Student: The target is a HEAT repeat domain-containing protein from an unclassified Pseudomonas.

Target sequence: MTSNLEQKVTSAIHAFCEAAIEKGTFASPAKKDHQLHKIMSTAVNELRTFGSYGLSALKDIMQHESPYVRIWAATEMLTNGDETAKAVLISLAAEEGLLGASAKAVLNEHVKGRLRSPFSVSKT

Starting minibinder: SPNYGYWISLAQGVVKEAYQKSKELGIDIRAVVRELAREILEELGEEPTDELVDFTANLFEEFLK

Modelled complex:
């Protein structure tokens, strides 16, 4: 039973990371990019169902080797109040191109007090 | 209120496609962004009113430089 939970968390983390890397690496059509976001959202929502164990796994990948994983893991953890997430995003905001612009936009919305998890159920 | 985290995530694909289509087809990049904004709203099940499309497109246009 414990190994079953570990397998589910590992699978969700793998799905999140794989989709995040593909989202950041390739010039995707907007529809494909949205599909990758949905995969990431499904993974995050599943991780939330595992409580602190799932949240801890998300926290760990803020240190992932890929910055495309780090940006979205840190964004999610920032909305959960994680103190280290802001530092991760500040470092990413110094990157050039769309990655840095996205990290800067996340930080700006956080400072304004209106950042919500990108992976929650859509609420317009 | 809008979910700005969600829209920032989606801007990556919109911006990449807008540059590509604008270059390939000779179409104004902002017109491509507006069409993509409409398509995303429809995908989400939202009514793509002019007001909502304008709002969504303006968010994406912030990433055009």
């Amino acid at each position: 039973m414990t190994s079953n939970l570990e397998q589910k968390v590992t699978s969700a983390i793998h799905a999140f990371c794989e989709a995040a890397i593909e989202k950041g690496t390739f010039a995707s059509p907007a529809k494909k990019d949205h599909q990758l976001h949905k995969i990431m959202s499904t993974a995050v929502n599943e991780l939330r169902t595992f409580g602190s164990y799932g949240l801890s796994a998300l926290k760990d990948i803020m240190q992932h080797e890929s910055p495309y994983v780090r940006i979205w893991a840190a964004t999610e953890m920032l909305t959960n109040g994680d103190e280290t997430a802001k530092a991760v995003l500040i470092s990413l905001a110094a990157e050039e191109g769309l990655l840095g612009a996205s990290a800067k936009a996340v930080l700006n919305e956080h400072v304004k007090g209106r950042l919500r998890s990108p992976f929650s159920v859509s609420k317009t | 209120s809008p979910n700005y985290g969600y829209w920032i995530s989606l801007a990556q694909g919109v911006v990449k496609e807008a540059y590509q289509k604008s270059k390939e087809l000779g179409i104004d990049i902002r017109a491509v962004v507006r069409e993509l904004a409409r398509e995303i709203l429809e995908e989400l099940g939202e009514e793509p009113t002019d007001e909502l499309v304008d709002f969504t497109a303006n968010l994406f246009e912030e990433f055009l430089k």

Tutor: Every structure and outcome here is computed, so each verdict rests on a predicted interface rather than an experiment.

Student: What does S9T+L10Y do to the binder?

Tutor: It comes out far behind the starting design in the prediction. On binder helix 1, S9 hydrogen-bonds to target K23 and H37 and nestles against W72, while L10 rests on target H34 and H37. The variant cannot be placed reliably on the target, and either mutation could be responsible.

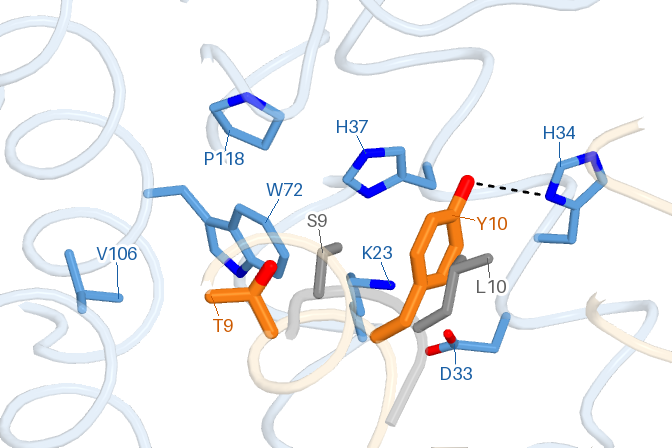
S9T+L10Y near target K23, H34, H37 and W72, with old side chains gray, new ones orange and target residues blue. Only one of the repeated predictions is pictured each time, with dashes for its possible hydrogen bonds; the text counts only contacts that most of the models share.

Student: What about E17I?

Tutor: That falls far behind too. Binder E17 lies against target P29 and hydrogen-bonds to the backbone of A30. An isoleucine side chain cannot make that bond, which may be why no convincing complex emerges.

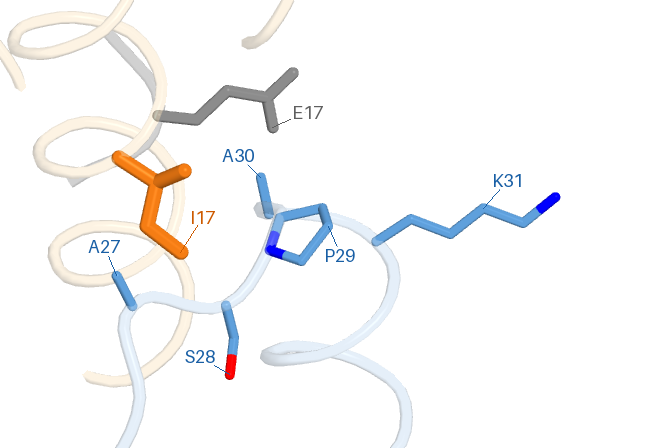
E17I beside target P29 and A30.

Student: How does I8M+E43D fare?

Tutor: It trails by a wide margin. Binder I8 sits against target S102, A105 and V106; the longer methionine trades S102 for E109. On helix 2, shortening E43 to aspartate loses a salt bridge to target K38, leaving only a brush with K31. Binder Q12 gains contact with target W72, but that evidently doesn't compensate. The two mutations' effects can't be separated.

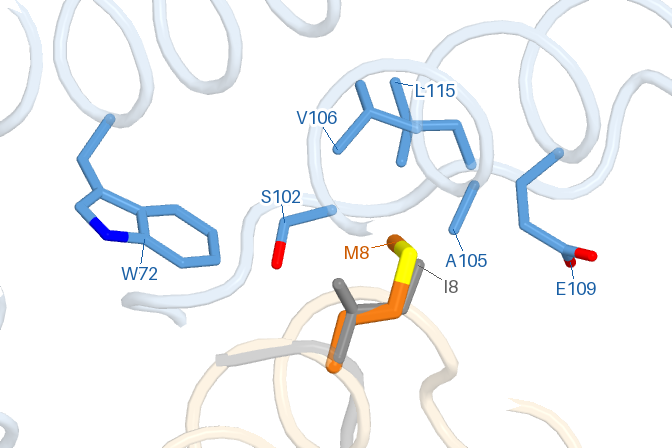
I8M among target S102, A105, V106 and E109.

Student: And E17R?

Tutor: The prediction puts it far behind, with no dependable binding position. Arginine reverses the charge and donates hydrogen bonds where glutamate accepts them, so it probably suits the target backbone at A30 poorly.

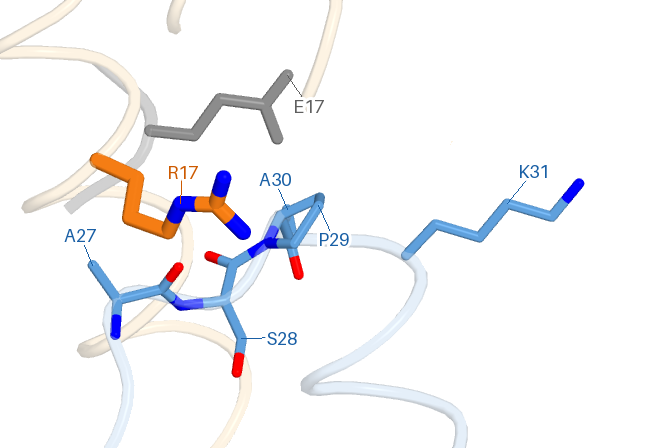
E17R near target P29, A30 and K31.

Student: What happens with S9K?

Tutor: It lands far behind, and its placement is uncertain. Serine fits among target K23, H37 and W72; a long, positive lysine would plausibly crowd that space and repel K23.

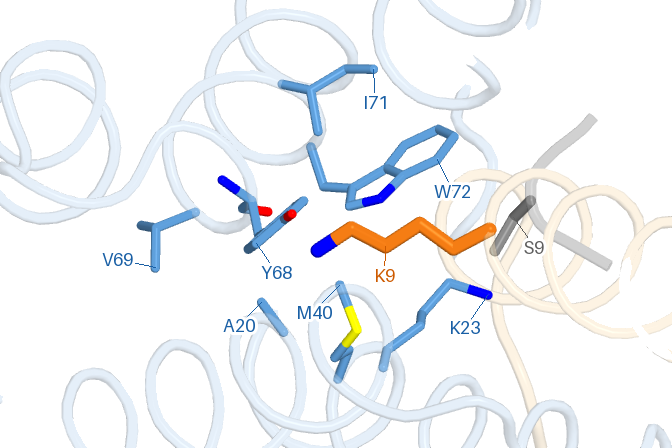
S9K with target K23, M40 and W72.

Student: What does Y6T give?

Tutor: It comes out about level, so the starting design remains the running best. Binder Y6 hydrogen-bonds to target H34 and leans on H37, whereas threonine bonds to the backbone of target P118. Binder S1 also loses its backbone bond to target R116. The ring appears dispensable here.

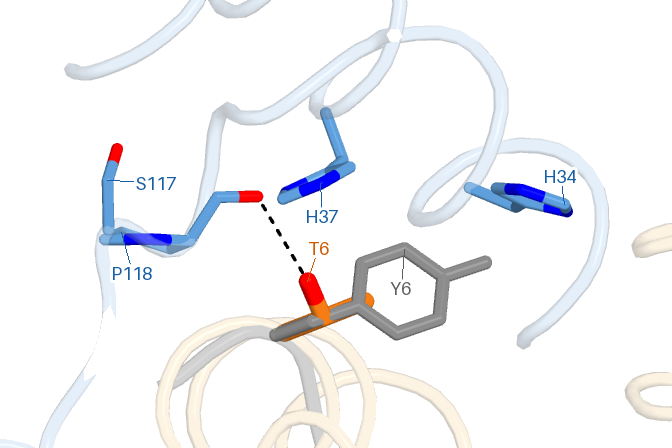
Y6T near target H34, H37 and P118.

Student: How about G13K?

Tutor: That variant drops far behind and finds no reliable fit. The backbone of binder G13 hydrogen-bonds to target D33. Glycine probably permits a close approach that lysine obstructs, even though its charge complements D33.

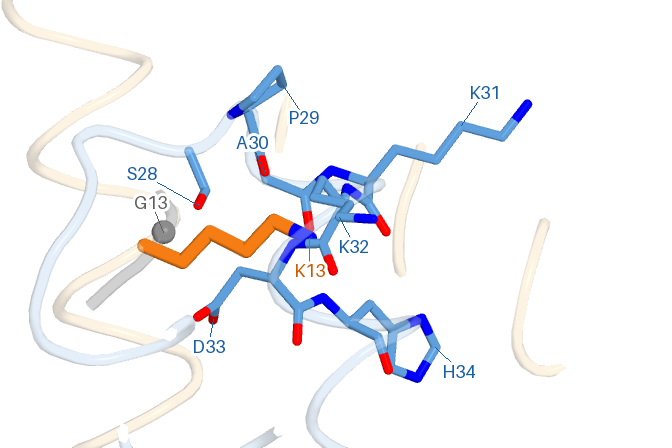
G13K beside target A30, D33 and H34.

Student: What comes of E17L?

Tutor: It ends up far behind, without a trustworthy complex. Like isoleucine, leucine offers a nonpolar surface to target P29 but cannot replace glutamate's hydrogen bond to A30.

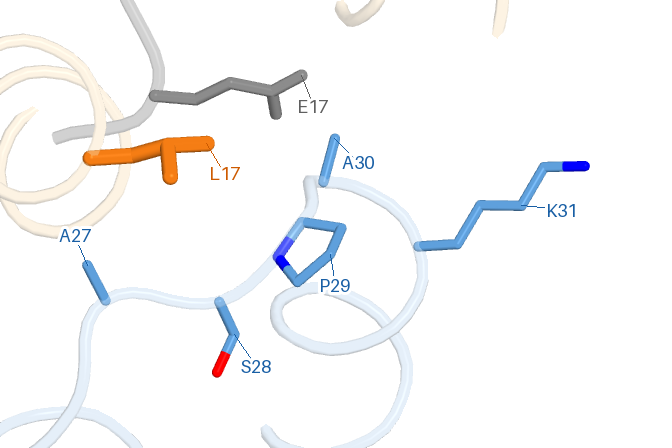
E17L next to target P29 and A30.

Student: And L10P?

Tutor: Far behind in the prediction, with the binding position unresolved. Proline removes the leucine that covers target H34 and H37, and it may also distort helix 1, since it lacks a backbone hydrogen-bond donor.

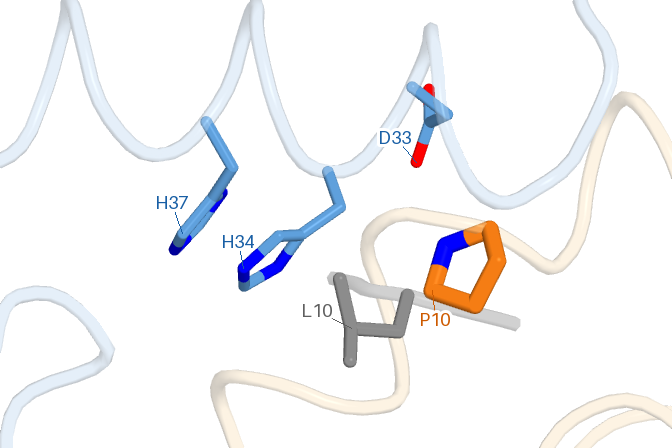
L10P facing target D33, H34 and H37.

Student: Where does G5Y+F63I land?

Tutor: A long way behind. Binder G5 only grazes target W72, L115, R116 and P118, and there may be no room for a ring. On helix 3, F63 lies across target L98, A101 and A105, which isoleucine might cover less well. With no credible complex and both mutations together, the cause stays open.

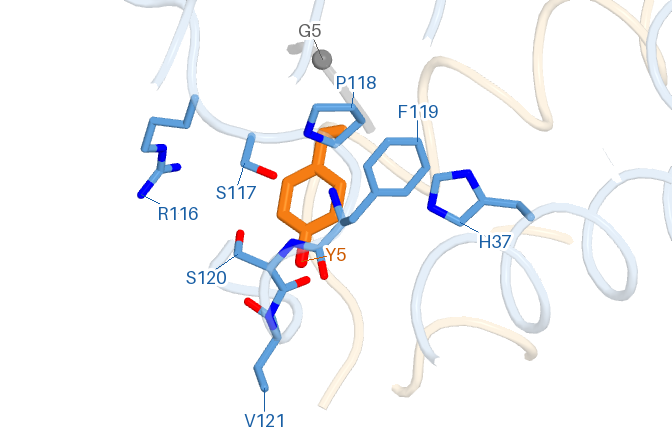
G5Y near target H37, R116 and P118.

Student: What about V14D+E17Q?

Tutor: The pair comes out far behind and cannot be positioned with confidence. Binder V14 skims target A30, and aspartate puts a charged, poor helix former there. Glutamine keeps roughly the shape of binder E17 but drops its charge, possibly loosening the bond to A30. Either could matter.

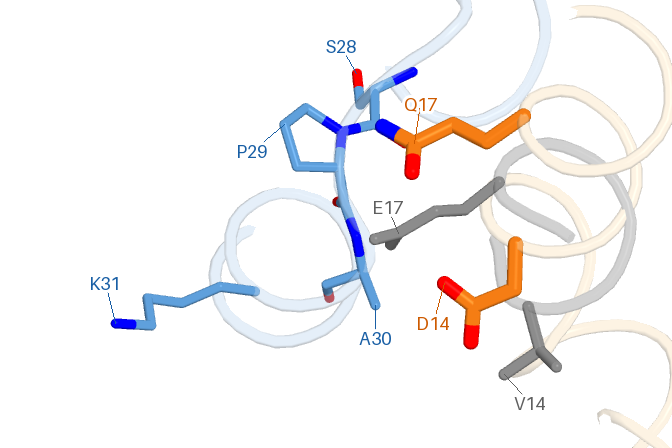
V14D+E17Q beside target P29, A30 and K31.

Student: How does Y6E+L10R do?

Tutor: It falls far behind. Binder E6 leaves target H34 and H37 for P118, while R10 hydrogen-bonds to H34 but lacks leucine's contact with H37. Binder K16, I40 and F63 pick up contacts, and S1 loses its bond to target R116. These exchanges don't readily explain so large a drop.

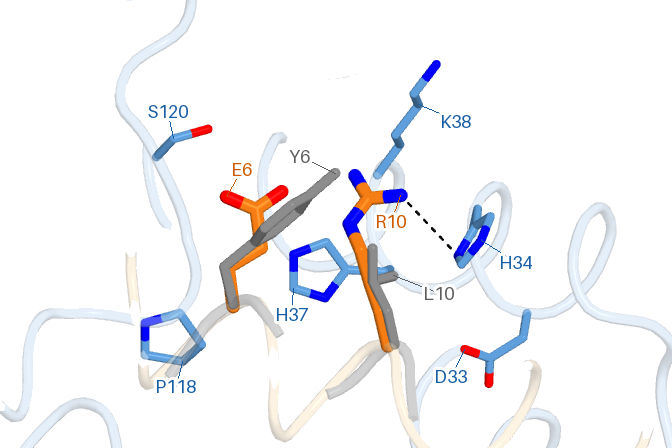
Y6E+L10R with target H34, H37 and P118.

Student: And Y6E alone?

Tutor: It comes out ahead and becomes the running best. E6 again rests on target P118 instead of the histidines. Binder I8 now reaches target W72, and binder V15 and L59 meet target L98, although F63 lets go of target A101 and A105. The gain may come from this resettling. It also points to L10R as the damaging mutation in the previous pair.

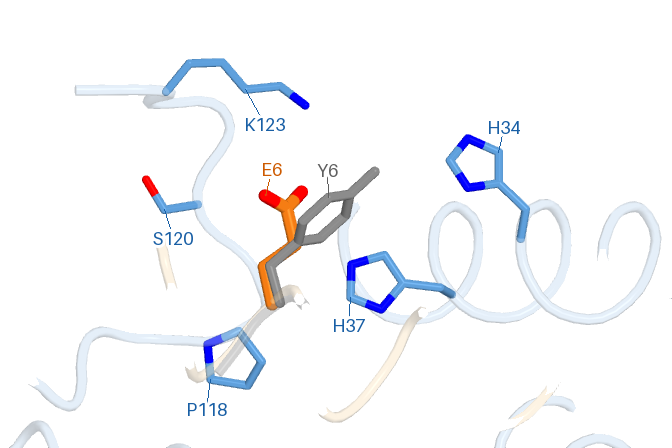
Y6E near target H34, H37 and P118.

Student: What does adding Q12E do?

Tutor: The prediction puts it ahead, making Y6E+Q12E the running best. Binder Q12 touches target W72 and L98 and hydrogen-bonds to S102. Glutamate keeps the latter two partners and adds a salt bridge to target K23, which probably outweighs sitting near the negative D33. Binder K16 now pairs with target D33, perhaps easing that repulsion. Elsewhere, binder E17 settles against target A30, while L10 and L44 lose contact with target H37 and H34, respectively.

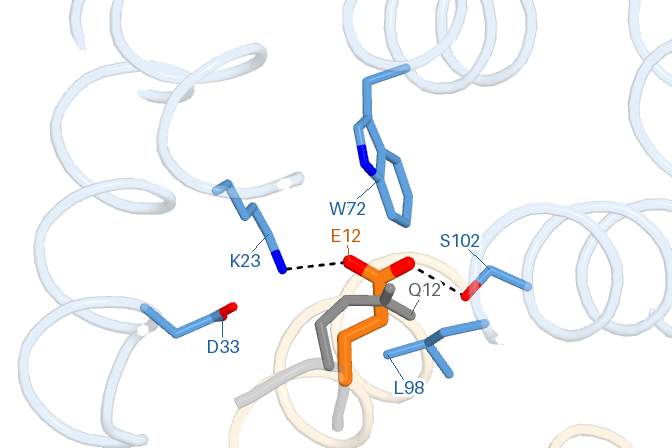
Q12E among target K23, D33, L98 and S102.

Student: What happens with E6Y+D28N?

Tutor: This variant moves ahead, and both mutations carry forward. The restored tyrosine leaves target P118 to lie against H34 and H37. Binder position 28, in a loop, has no lasting target contact before or after. Since removing tyrosine helps in the starting design, the contacts don't explain this gain. Tyrosine may work better alongside E12, or N28 may act indirectly.

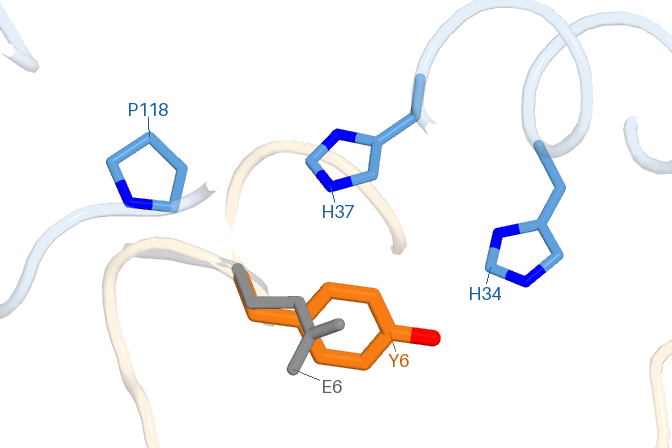
E6Y beside target H34, H37 and P118.

Student: How about S9M?

Tutor: It comes out far behind the running best, with no reliable placement. Methionine is bulkier and lacks serine's hydroxyl for bonding to target K23 and H37. Together with lysine and the threonine-containing pair, it suggests a tight polar site.

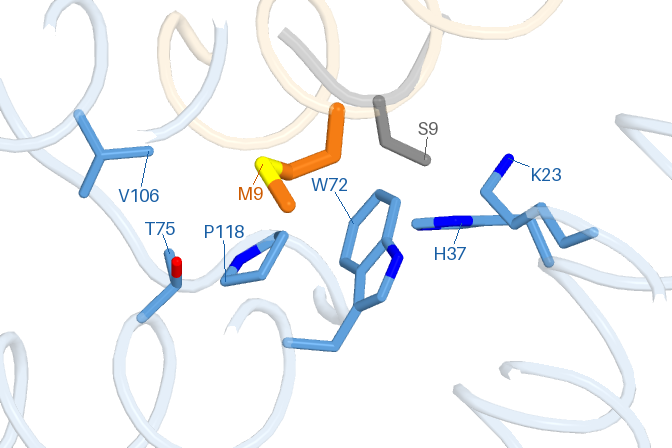
S9M among target K23, H37 and W72.

Student: And K65R?

Tutor: It comes out roughly even and is not kept. Neither residue at the binder's tail makes sustained contact with the target, and the charge stays the same.

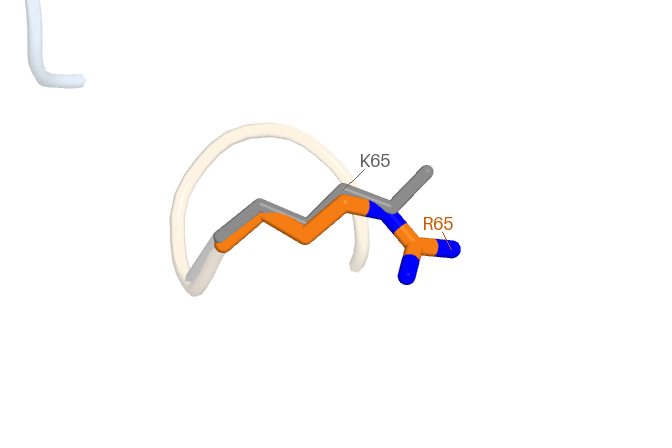
K65R on the binder, with no target residue close enough to be drawn.

Student: Which design is best overall?

Tutor: The one carrying Q12E+D28N, with tyrosine back at position 6. It comes out far ahead of the start, and its interface is predicted with confidence.

Its sequence: SPNYGYWISLAEGVVKEAYQKSKELGINIRAVVRELAREILEELGEEPTDELVDFTANLFEEFLK

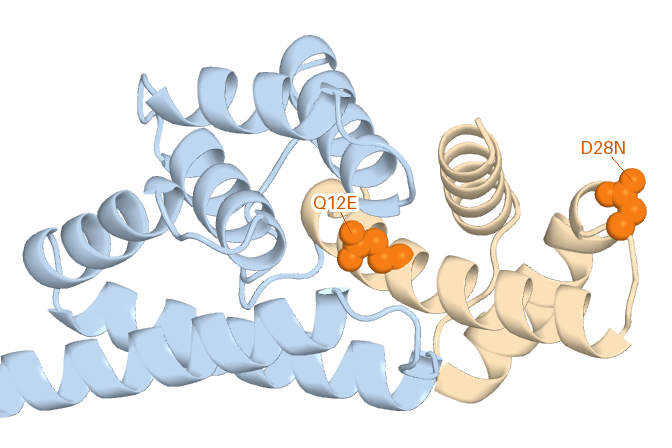
The whole final complex, with the target pale blue, the binder pale orange and the Q12E+D28N side chains as orange spheres.

Student: So what does this target want from a binder?

Tutor: The predictions favor a helix 1 with small residues where it approaches closely: S9 against target K23, H37 and W72, and G13 by target D33. They favor glutamate at 12 for target K23 and S102, and at 17 for the backbone of target A30, with binder K16 pairing with D33.

Around these lie nonpolar contacts, less directly tested: binder I8 meets target W72, A105 and V106, while binder V15, L59 and F63 gather on target L98. Binder position 6 accepts tyrosine, threonine or glutamate, depending on context, and N28 accompanies the best design without a clear role.

The predictions argue against long side chains at binder positions 9 and 13, proline or arginine in place of L10, and nonpolar or positive replacements for E17.